# Mutating a nanobody against Lactococcus LacA

The target, LacA from Lactococcus: MKTHKIVLTSMATLLIVSGTFLPSAKPEATTKTVSTYAGSTIMWSKNVVTFTYSGGSISKSSAIQNSGAIFPLNMSQKGIRKTQSSSSMQTYVGTYTGSGGIPTPWGNANLISQTRSLRTIIHGNGSYSGGWIN

The starting nanobody, numbered sequentially rather than by an antibody scheme: QVKLEESGGGLVQAGRSLRLSCAASEHINDNYLIGWFRQAPGKERESVAVITVRGGPASYADSVKGRFTISRDNAKKTLYLQMNSLKPEDTAVYYCAAIDFSKPFSDSWGQGTQVTVSS

Co-folded model of the target and the binder:
Amino acid sequence: MKTHKIVLTSMATLLIVSGTFLPSAKPEATTKTVSTYAGSTIMWSKNVVTFTYSGGSISKSSAIQNSGAIFPLNMSQKGIRKTQSSSSMQTYVGTYTGSGGIPTPWGNANLISQTRSLRTIIHGNGSYSGGWIN
Amino acid sequence: QVKLEESGGGLVQAGRSLRLSCAASEHINDNYLIGWFRQAPGKERESVAVITVRGGPASYADSVKGRFTISRDNAKKTLYLQMNSLKPEDTAVYYCAAIDFSKPFSDSWGQGTQVTVSS
Repeated sequence: MKTHKIVLTSMATLLIVSGTFLPSAKPEATTKTVSTYAGSTIMWSKNVVTFTYSGGSISKSSAIQNSGAIFPLNMSQKGIRKTQSSSSMQTYVGTYTGSGGIPTPWGNANLISQTRSLRTIIHGNGSYSGGWIN
Repeated sequence: QVKLEESGGGLVQAGRSLRLSCAASEHINDNYLIGWFRQAPGKERESVAVITVRGGPASYADSVKGRFTISRDNAKKTLYLQMNSLKPEDTAVYYCAAIDFSKPFSDSWGQGTQVTVSS
């Protein structure tokens, strides 16, 4: 028949202080959502990027597109992709097609259209930047 | 950047007419969409009438079709809005705007002109 011992308990803890200061712990990870807004009140594009960072590094990110325009203008979302990634920096590029046209029985007359790419750069310190690249 | 200046607004009785003018500081090239927009108090800005610089059929808001006519005089660099059969619902600040599609969706706006339609 085996006897199990339950070991108590508290022991005096010796605090040993070395001659140098040691960093204790890294900052807790932060999740942040940022927006790169471009255009005007009547025709606009927005990259929306959510990322988690700590200690100068990005551990996770995702992105979506938003856009809007006042009729008869239109701003179509053509996709957002991560184009560059490192531990300290990531780049997202959202593509948007802005257009304006006048409908006729034969299709849109005098249609004006252009496609532009909007960049968002996120950093492991929580900062971000962005703007049109073309 | 083109500068725009509206004129011709005012107080008018319902059922009457006004003509708005928009003077441009320079010729507007073929990459522009130009038009009239309006904003009533407490409401979002909306399009009223839009054309391209090359001409062709205009786009009108449903609420103004058959009553409003946009036109342009290239020699005078002036855009017009003829507003007939005015209604109290047409009360707003009217803006002339030019949207340059050769730049990343750049726009230029006038200061606006008040139109007030009394019943």

All structures and binding outcomes here were computed, with no measured affinities behind them.

## T to S at position 52, F to L at 101, K to F at 103

The starting nanobody was the first template. Its CDR2 residue T52 packed on target N110 and I112. In CDR3, F101 lay against target M43, S99, I112 and S113, and both F101 and K103 made backbone hydrogen bonds to target Q114.

The predicted outcome of these mutations was a decline in binding. L101 kept only target I112, while S52 and F103 hardly reached the target. The smaller side chains at 52 and 101 probably covered too little surface.

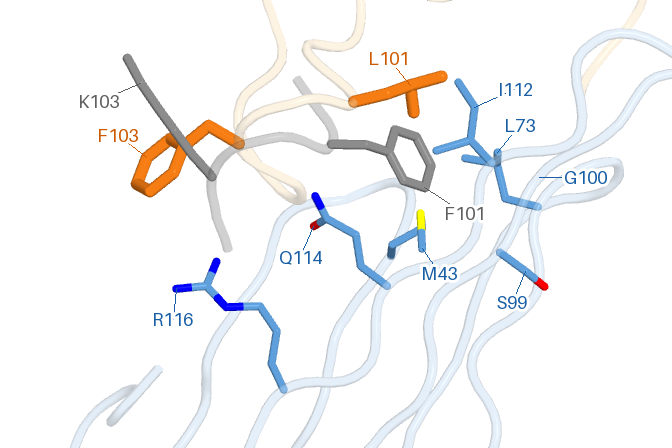
F to L at 101 and K to F at 103 near target M43, I112, Q114 and R116, with old side chains gray, new ones orange and target residues blue. Only one of the repeated predictions is pictured each time, with dashes for its possible hydrogen bonds; the text counts only contacts that most of the models share.

## A to I at position 58, F to Q at 101

Binder A58, in CDR2, only grazed target I102, whereas F101 touched several target strands.

With both mutations, binding was likely to be poorer. The pose shifted, I58 added no packing, and Q101 rested only on target G100. A polar amide was probably a poor substitute for a ring beside methionine and isoleucine.

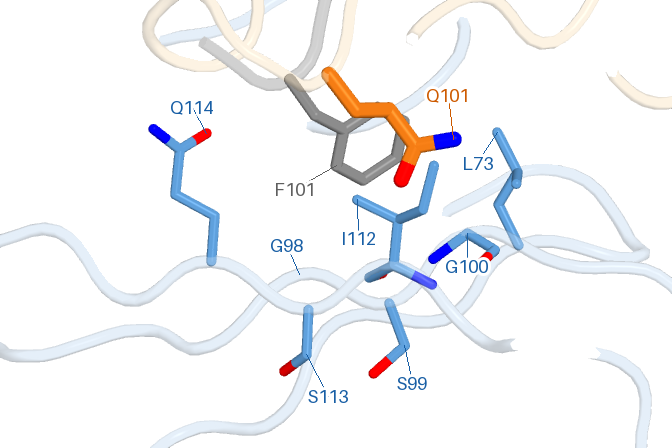
F to Q at 101, with target G100, I112 and Q114.

## Y to N at position 32, F to Y at 101

Binder Y32, in CDR1, brushed target I112, which F101 also packed against.

Swapped into the template, this pair impaired predicted binding. No reliable pose emerged, so contacts could not explain the result.

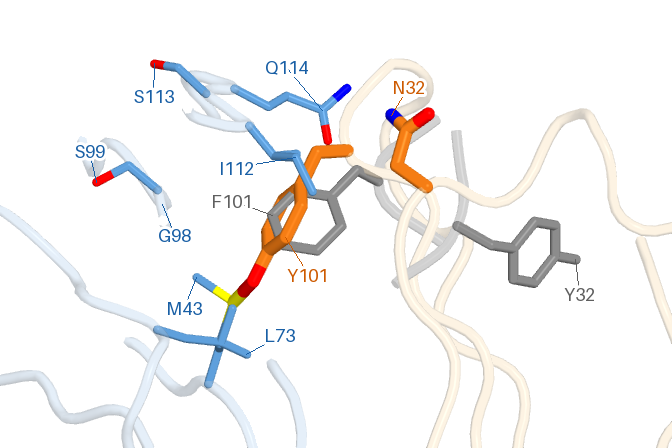
Y to N at 32 and F to Y at 101, with target M43, L73 and I112.

## S to G at position 102, D to Q at 107

In the binder's CDR3, S102 made a backbone hydrogen bond to target R116, and D107 hydrogen-bonded to target S40.

The predicted outcome was an improvement, and this variant became the template. Q107 kept the S40 bond, packed on target I42 and hydrogen-bonded to the backbone of target M43, while G102 only skimmed R116. Glutamine is longer than aspartate and can donate hydrogen bonds, which may have suited this loop edge, though neither mutation was tried alone.

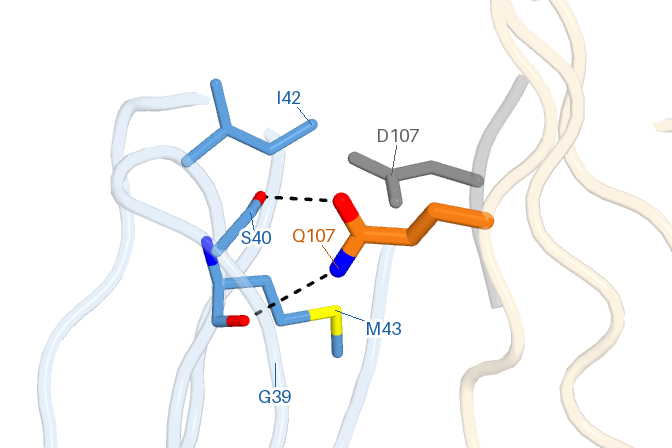
D to Q at 107, with target G39, S40, I42 and M43.

## T to I at position 52, A to T at 58

Binder T52 still packed on target N110 and I112, and A58 lay at the fringe of target I102.

With these mutations, binding was expected to be comparable, so the template stayed. I52 packed on target G101, L111 and I112, and T58 remained peripheral. Losses elsewhere, including binder L33's contacts with target G100 and I112, may have offset any gain.

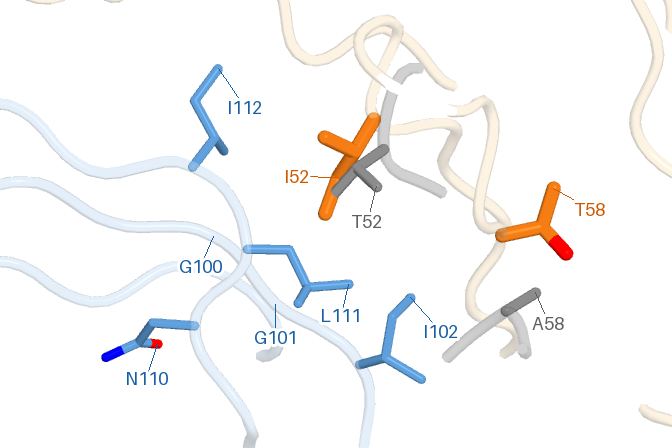
T to I at 52 and A to T at 58, with target G101, I102, L111 and I112.

## I to F at position 28, T to I at 52, I to V at 99

Binder I28, in CDR1, had no lasting target contact. T52 touched target N110 and I112, and I99, in CDR3, packed on target M43 and L73.

Together, these mutations boosted predicted binding, and all were carried into the new template. I52 added target L111 to threonine's contacts, V99 settled on target I42 and M43, and F28 made no steady contact. Binder F101 gained a backbone hydrogen bond to target R116. Since I52 had also appeared in a neutral variant, the gain may have depended on its companions, perhaps the more compact valine.

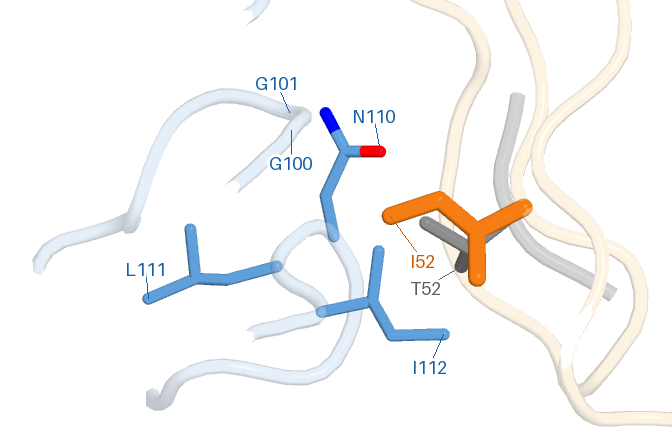
T to I at 52, with target N110, L111 and I112.

## D to N at position 30, R to S at 54, V to T at 99

Binder D30, in CDR1, grazed target I112, and R54, in CDR2, packed on it. V99 sat against target I42 and M43.

The modelled outcome was a steep decline. The pose shifted, N30 and S54 lay by target I102 instead, and T99 kept only I42. Binder S47 lost its hydrogen bond to the backbone of target F71. A hydroxyl at 99 may have been unwelcome on that nonpolar patch.

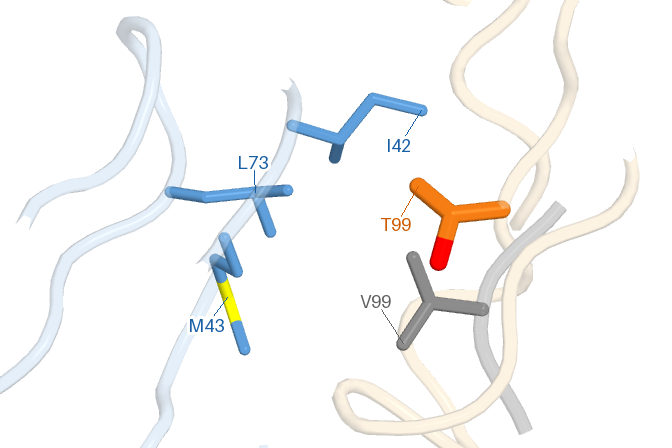
V to T at 99, with target I42, M43 and L73.

## L to G at position 33, F to Y at 101

Binder L33, in CDR1, packed on target L73 and G100. F101 now spanned target M43, G98, S99 and I112 through Q114.

With both mutations, binding was likely to be far poorer, and no dependable pose was found. Glycine removed a hydrophobic side chain, and tyrosine's hydroxyl may have fitted badly, since both Y101 variants lacked a clear pose.

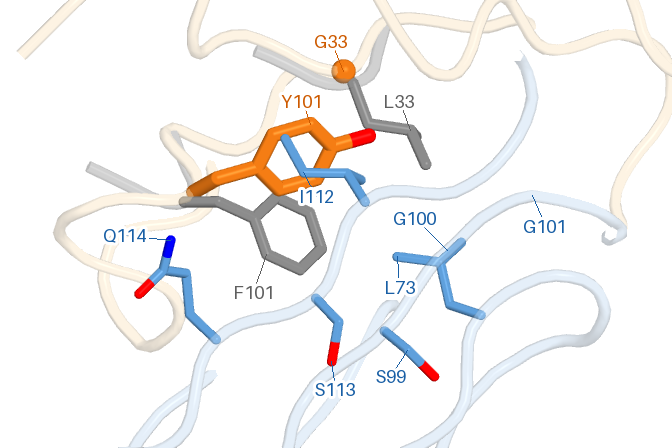
L to G at 33 and F to Y at 101, overlaid on the template's pose near target L73, G100 and I112.

## V to L at position 99, F to H at 105

Binder V99 touched target I42 and M43. F105, in CDR3, packed across target M43, M75, G98, Q114, R116 and W132.

These mutations severely impaired predicted binding. L99 traded M43 for target L73, and H105 retained only W132, through packing and a hydrogen bond. The smaller, polar ring probably could not fill this methionine-lined site.

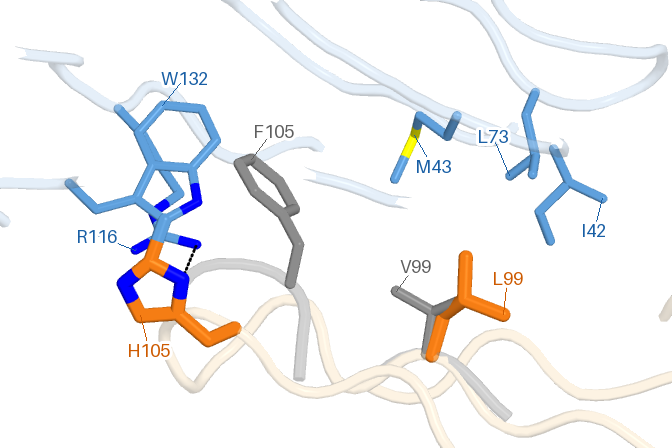
V to L at 99 and F to H at 105, with the template overlaid on the new pose near target I42, M43 and W132.

## L to H at position 33, P to K at 57, G to Y at 102

Binder L33 rested on target L73 and G100. P57, in CDR2, and G102 made backbone hydrogen bonds to target N110 and R116, respectively.

The computed outcome was a large decline, with no trustworthy pose to explain it. Replacing proline and glycine may have reshaped the loops that presented those bonds.

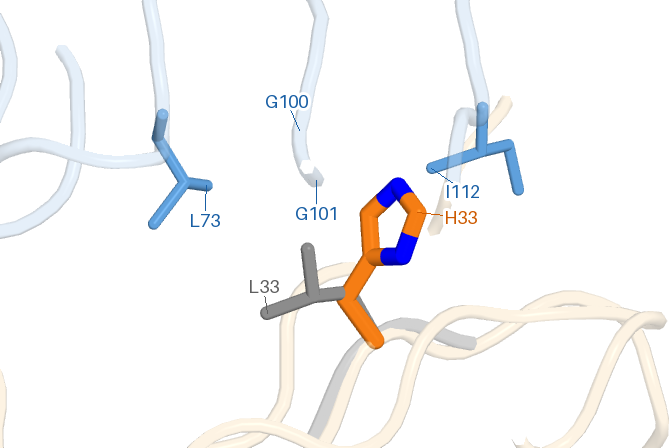
L to H at 33, overlaid on the template's pose near target L73 and G100.

## G to Y at position 56, F to M at 101, F to Q at 105

Binder G56, in CDR2, barely reached target N110, while F101 and F105 both packed broadly around target M43, G98 and Q114.

With all these mutations, binding was expected to be much poorer. The pose was too uncertain to interpret, though losing both rings was a plausible cause.

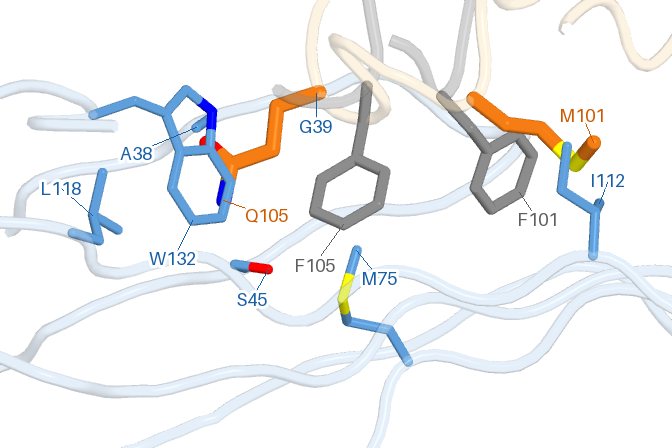
F to M at 101 and F to Q at 105, overlaid on the template's pose near target M75, I112 and W132.

## L to V at position 33, F to Y at 105

Binder L33 bridged target L73 and G100, and F105 lay among target M43, M75 and W132.

In the template, this pair weakened predicted binding. The shorter V33 lost G100. Y105 kept most of the ring's packing and hydrogen-bonded to the backbones of target G98 and Q114, but lost M43. The new bonds apparently did not repay the lost packing.

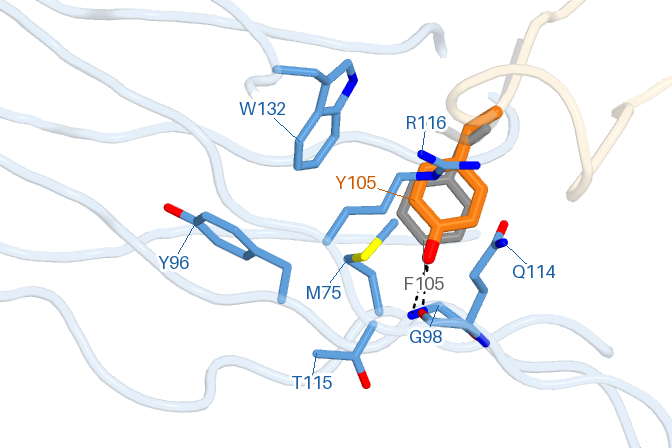
F to Y at 105, with target M75, G98, Q114 and W132.

## L to E at position 33, A to I at 98

Binder L33 packed on target L73 and G100, while A98, at the base of CDR3, made no steady contact.

The predicted outcome was a decline. E33 kept only L73, I98 gained nothing, and binder F101 and Q107 each lost a hydrogen bond. Placing a charge against leucine was probably costly.

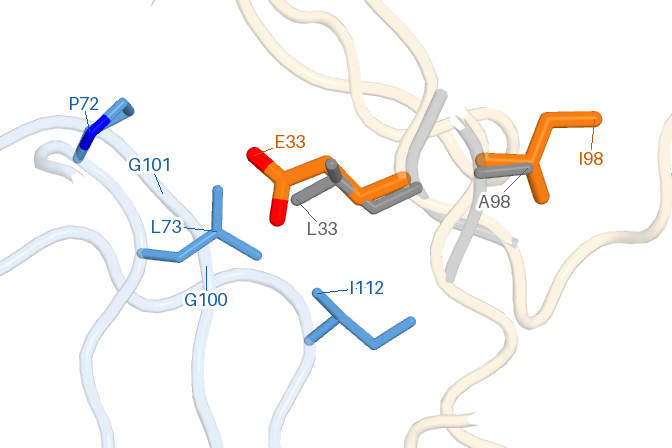
L to E at 33 and A to I at 98, with target L73 and G100.

## L to I at position 33, V to I at 99

Binder L33 touched target L73 and G100, and V99 touched target I42 and M43.

With these mutations, binding was likely to be far poorer. I33 added target I112, and I99 exchanged M43 for L73. Binder F101 lost target Q114 and its R116 bond, and P104 lost target W132. CDR3 may have been nudged out of place, but earlier templates had carried I99, and the contacts did not fully explain so large a drop.

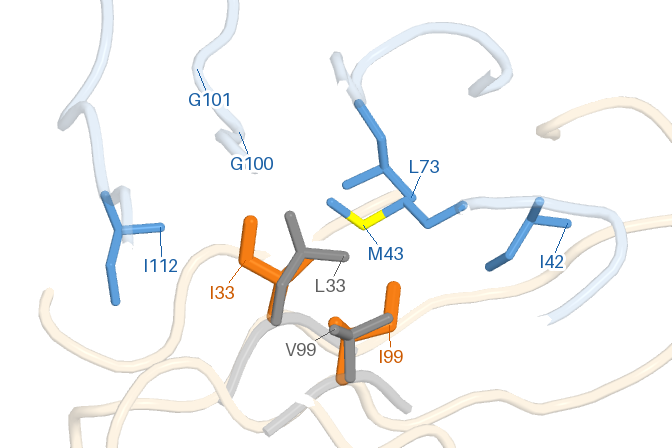
L to I at 33 and V to I at 99, with target I42, M43, L73 and I112.

## G to K at position 56, F to W at 101

Binder G56 skimmed target N110. F101 packed between target M43 and I112, with its backbone bonded to target R116.

The pair impaired modelled binding. K56 reached target L111, and W101 added target L73 but lost S113 and the R116 bond. Binder L33, I52 and P104 also lost contacts, suggesting that the larger ring displaced its neighbours.

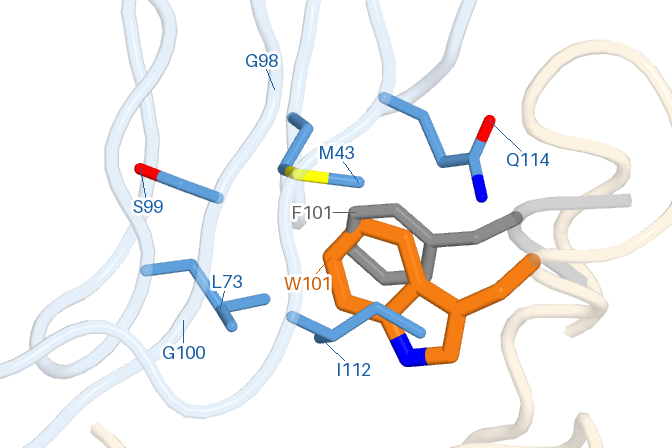
F to W at 101, with target M43, L73, G98 and I112.

## I to S at position 52, F to L at 101, Q to H at 107

Binder I52 packed on target N110 through I112, and F101 on the strands around target G98 and Q114. Q107 hydrogen-bonded to target S40 and M43.

The predicted outcome was a sharp decline. The pose shifted, S52 almost lost contact, and L101 moved to target L73, G100 and I102. H107 kept one S40 bond but none to the target backbone. Weakening several anchors together probably let the binder slide.

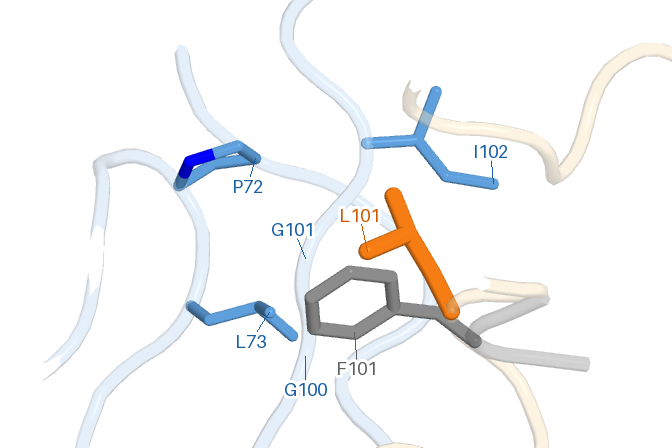
F to L at 101, with the template overlaid on the new pose near target L73, G100 and I102.

## D to K at position 30, V to Y at 99

Binder D30 lay at the edge of target I112, and V99 packed on target I42 and M43.

With both mutations, binding was expected to be much poorer. K30 made no steady contact. Y99 added target L73, but the pose shifted and binder L33, I52 and F101 each lost a contact, so the ring was probably too bulky.

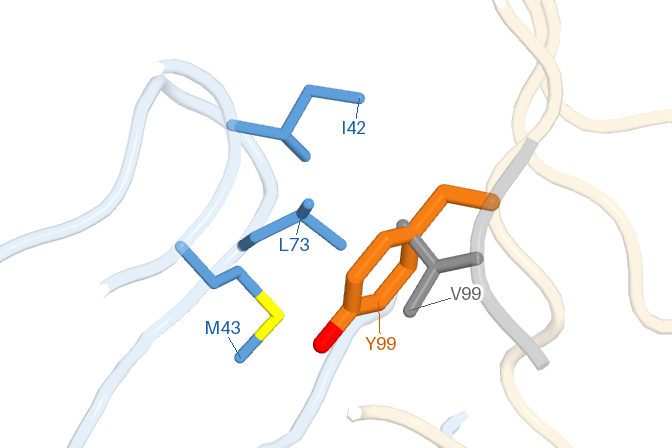
V to Y at 99, with target I42, M43 and L73.

## The best design and what LacA wants

The best design carried I to F at position 28, T to I at 52, I to V at 99, S to G at 102 and D to Q at 107. It had a confidently modelled interface and far better predicted binding than the start.

Its sequence: QVKLEESGGGLVQAGRSLRLSCAASEHFNDNYLIGWFRQAPGKERESVAVIIVRGGPASYADSVKGRFTISRDNAKKTLYLQMNSLKPEDTAVYYCAAVDFGKPFSQSWGQGTQVTVSS

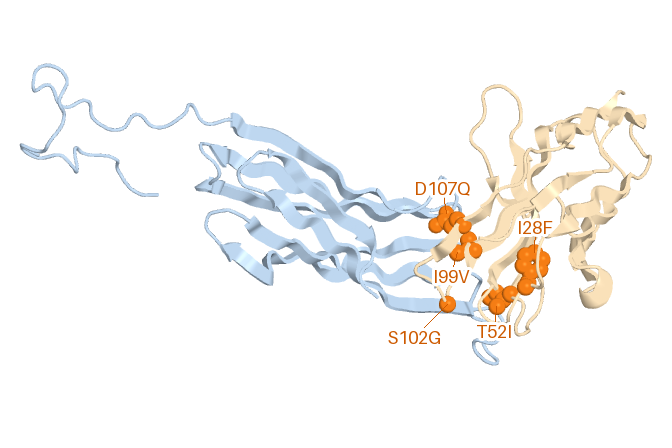
The final complex, with the target pale blue, the binder pale orange and the side chains that differ from the start as orange spheres.

Because mutations always came in groups, single-position preferences are inferences. The predictions favored phenylalanine at binder positions 101 and 105, covering the target strands around M43, G98 and Q114, with F101 reaching I112 and F105 reaching M75 and W132. They also favored leucine at 33 against target L73 and G100, compact valine at 99 against I42 and M43, and glutamine at 107 bonding to S40 and M43. Isoleucine at 52 suited target N110 through I112, though threonine was tolerated.

The predictions disfavored polar or charged replacements at binder positions 33, 99, 101 and 105, extra bulk at 99 or 101, and even close substitutes for either phenylalanine. Above all, they favored nonpolar side chains sized to fit together, since new contacts counted for little when neighbouring ones were lost.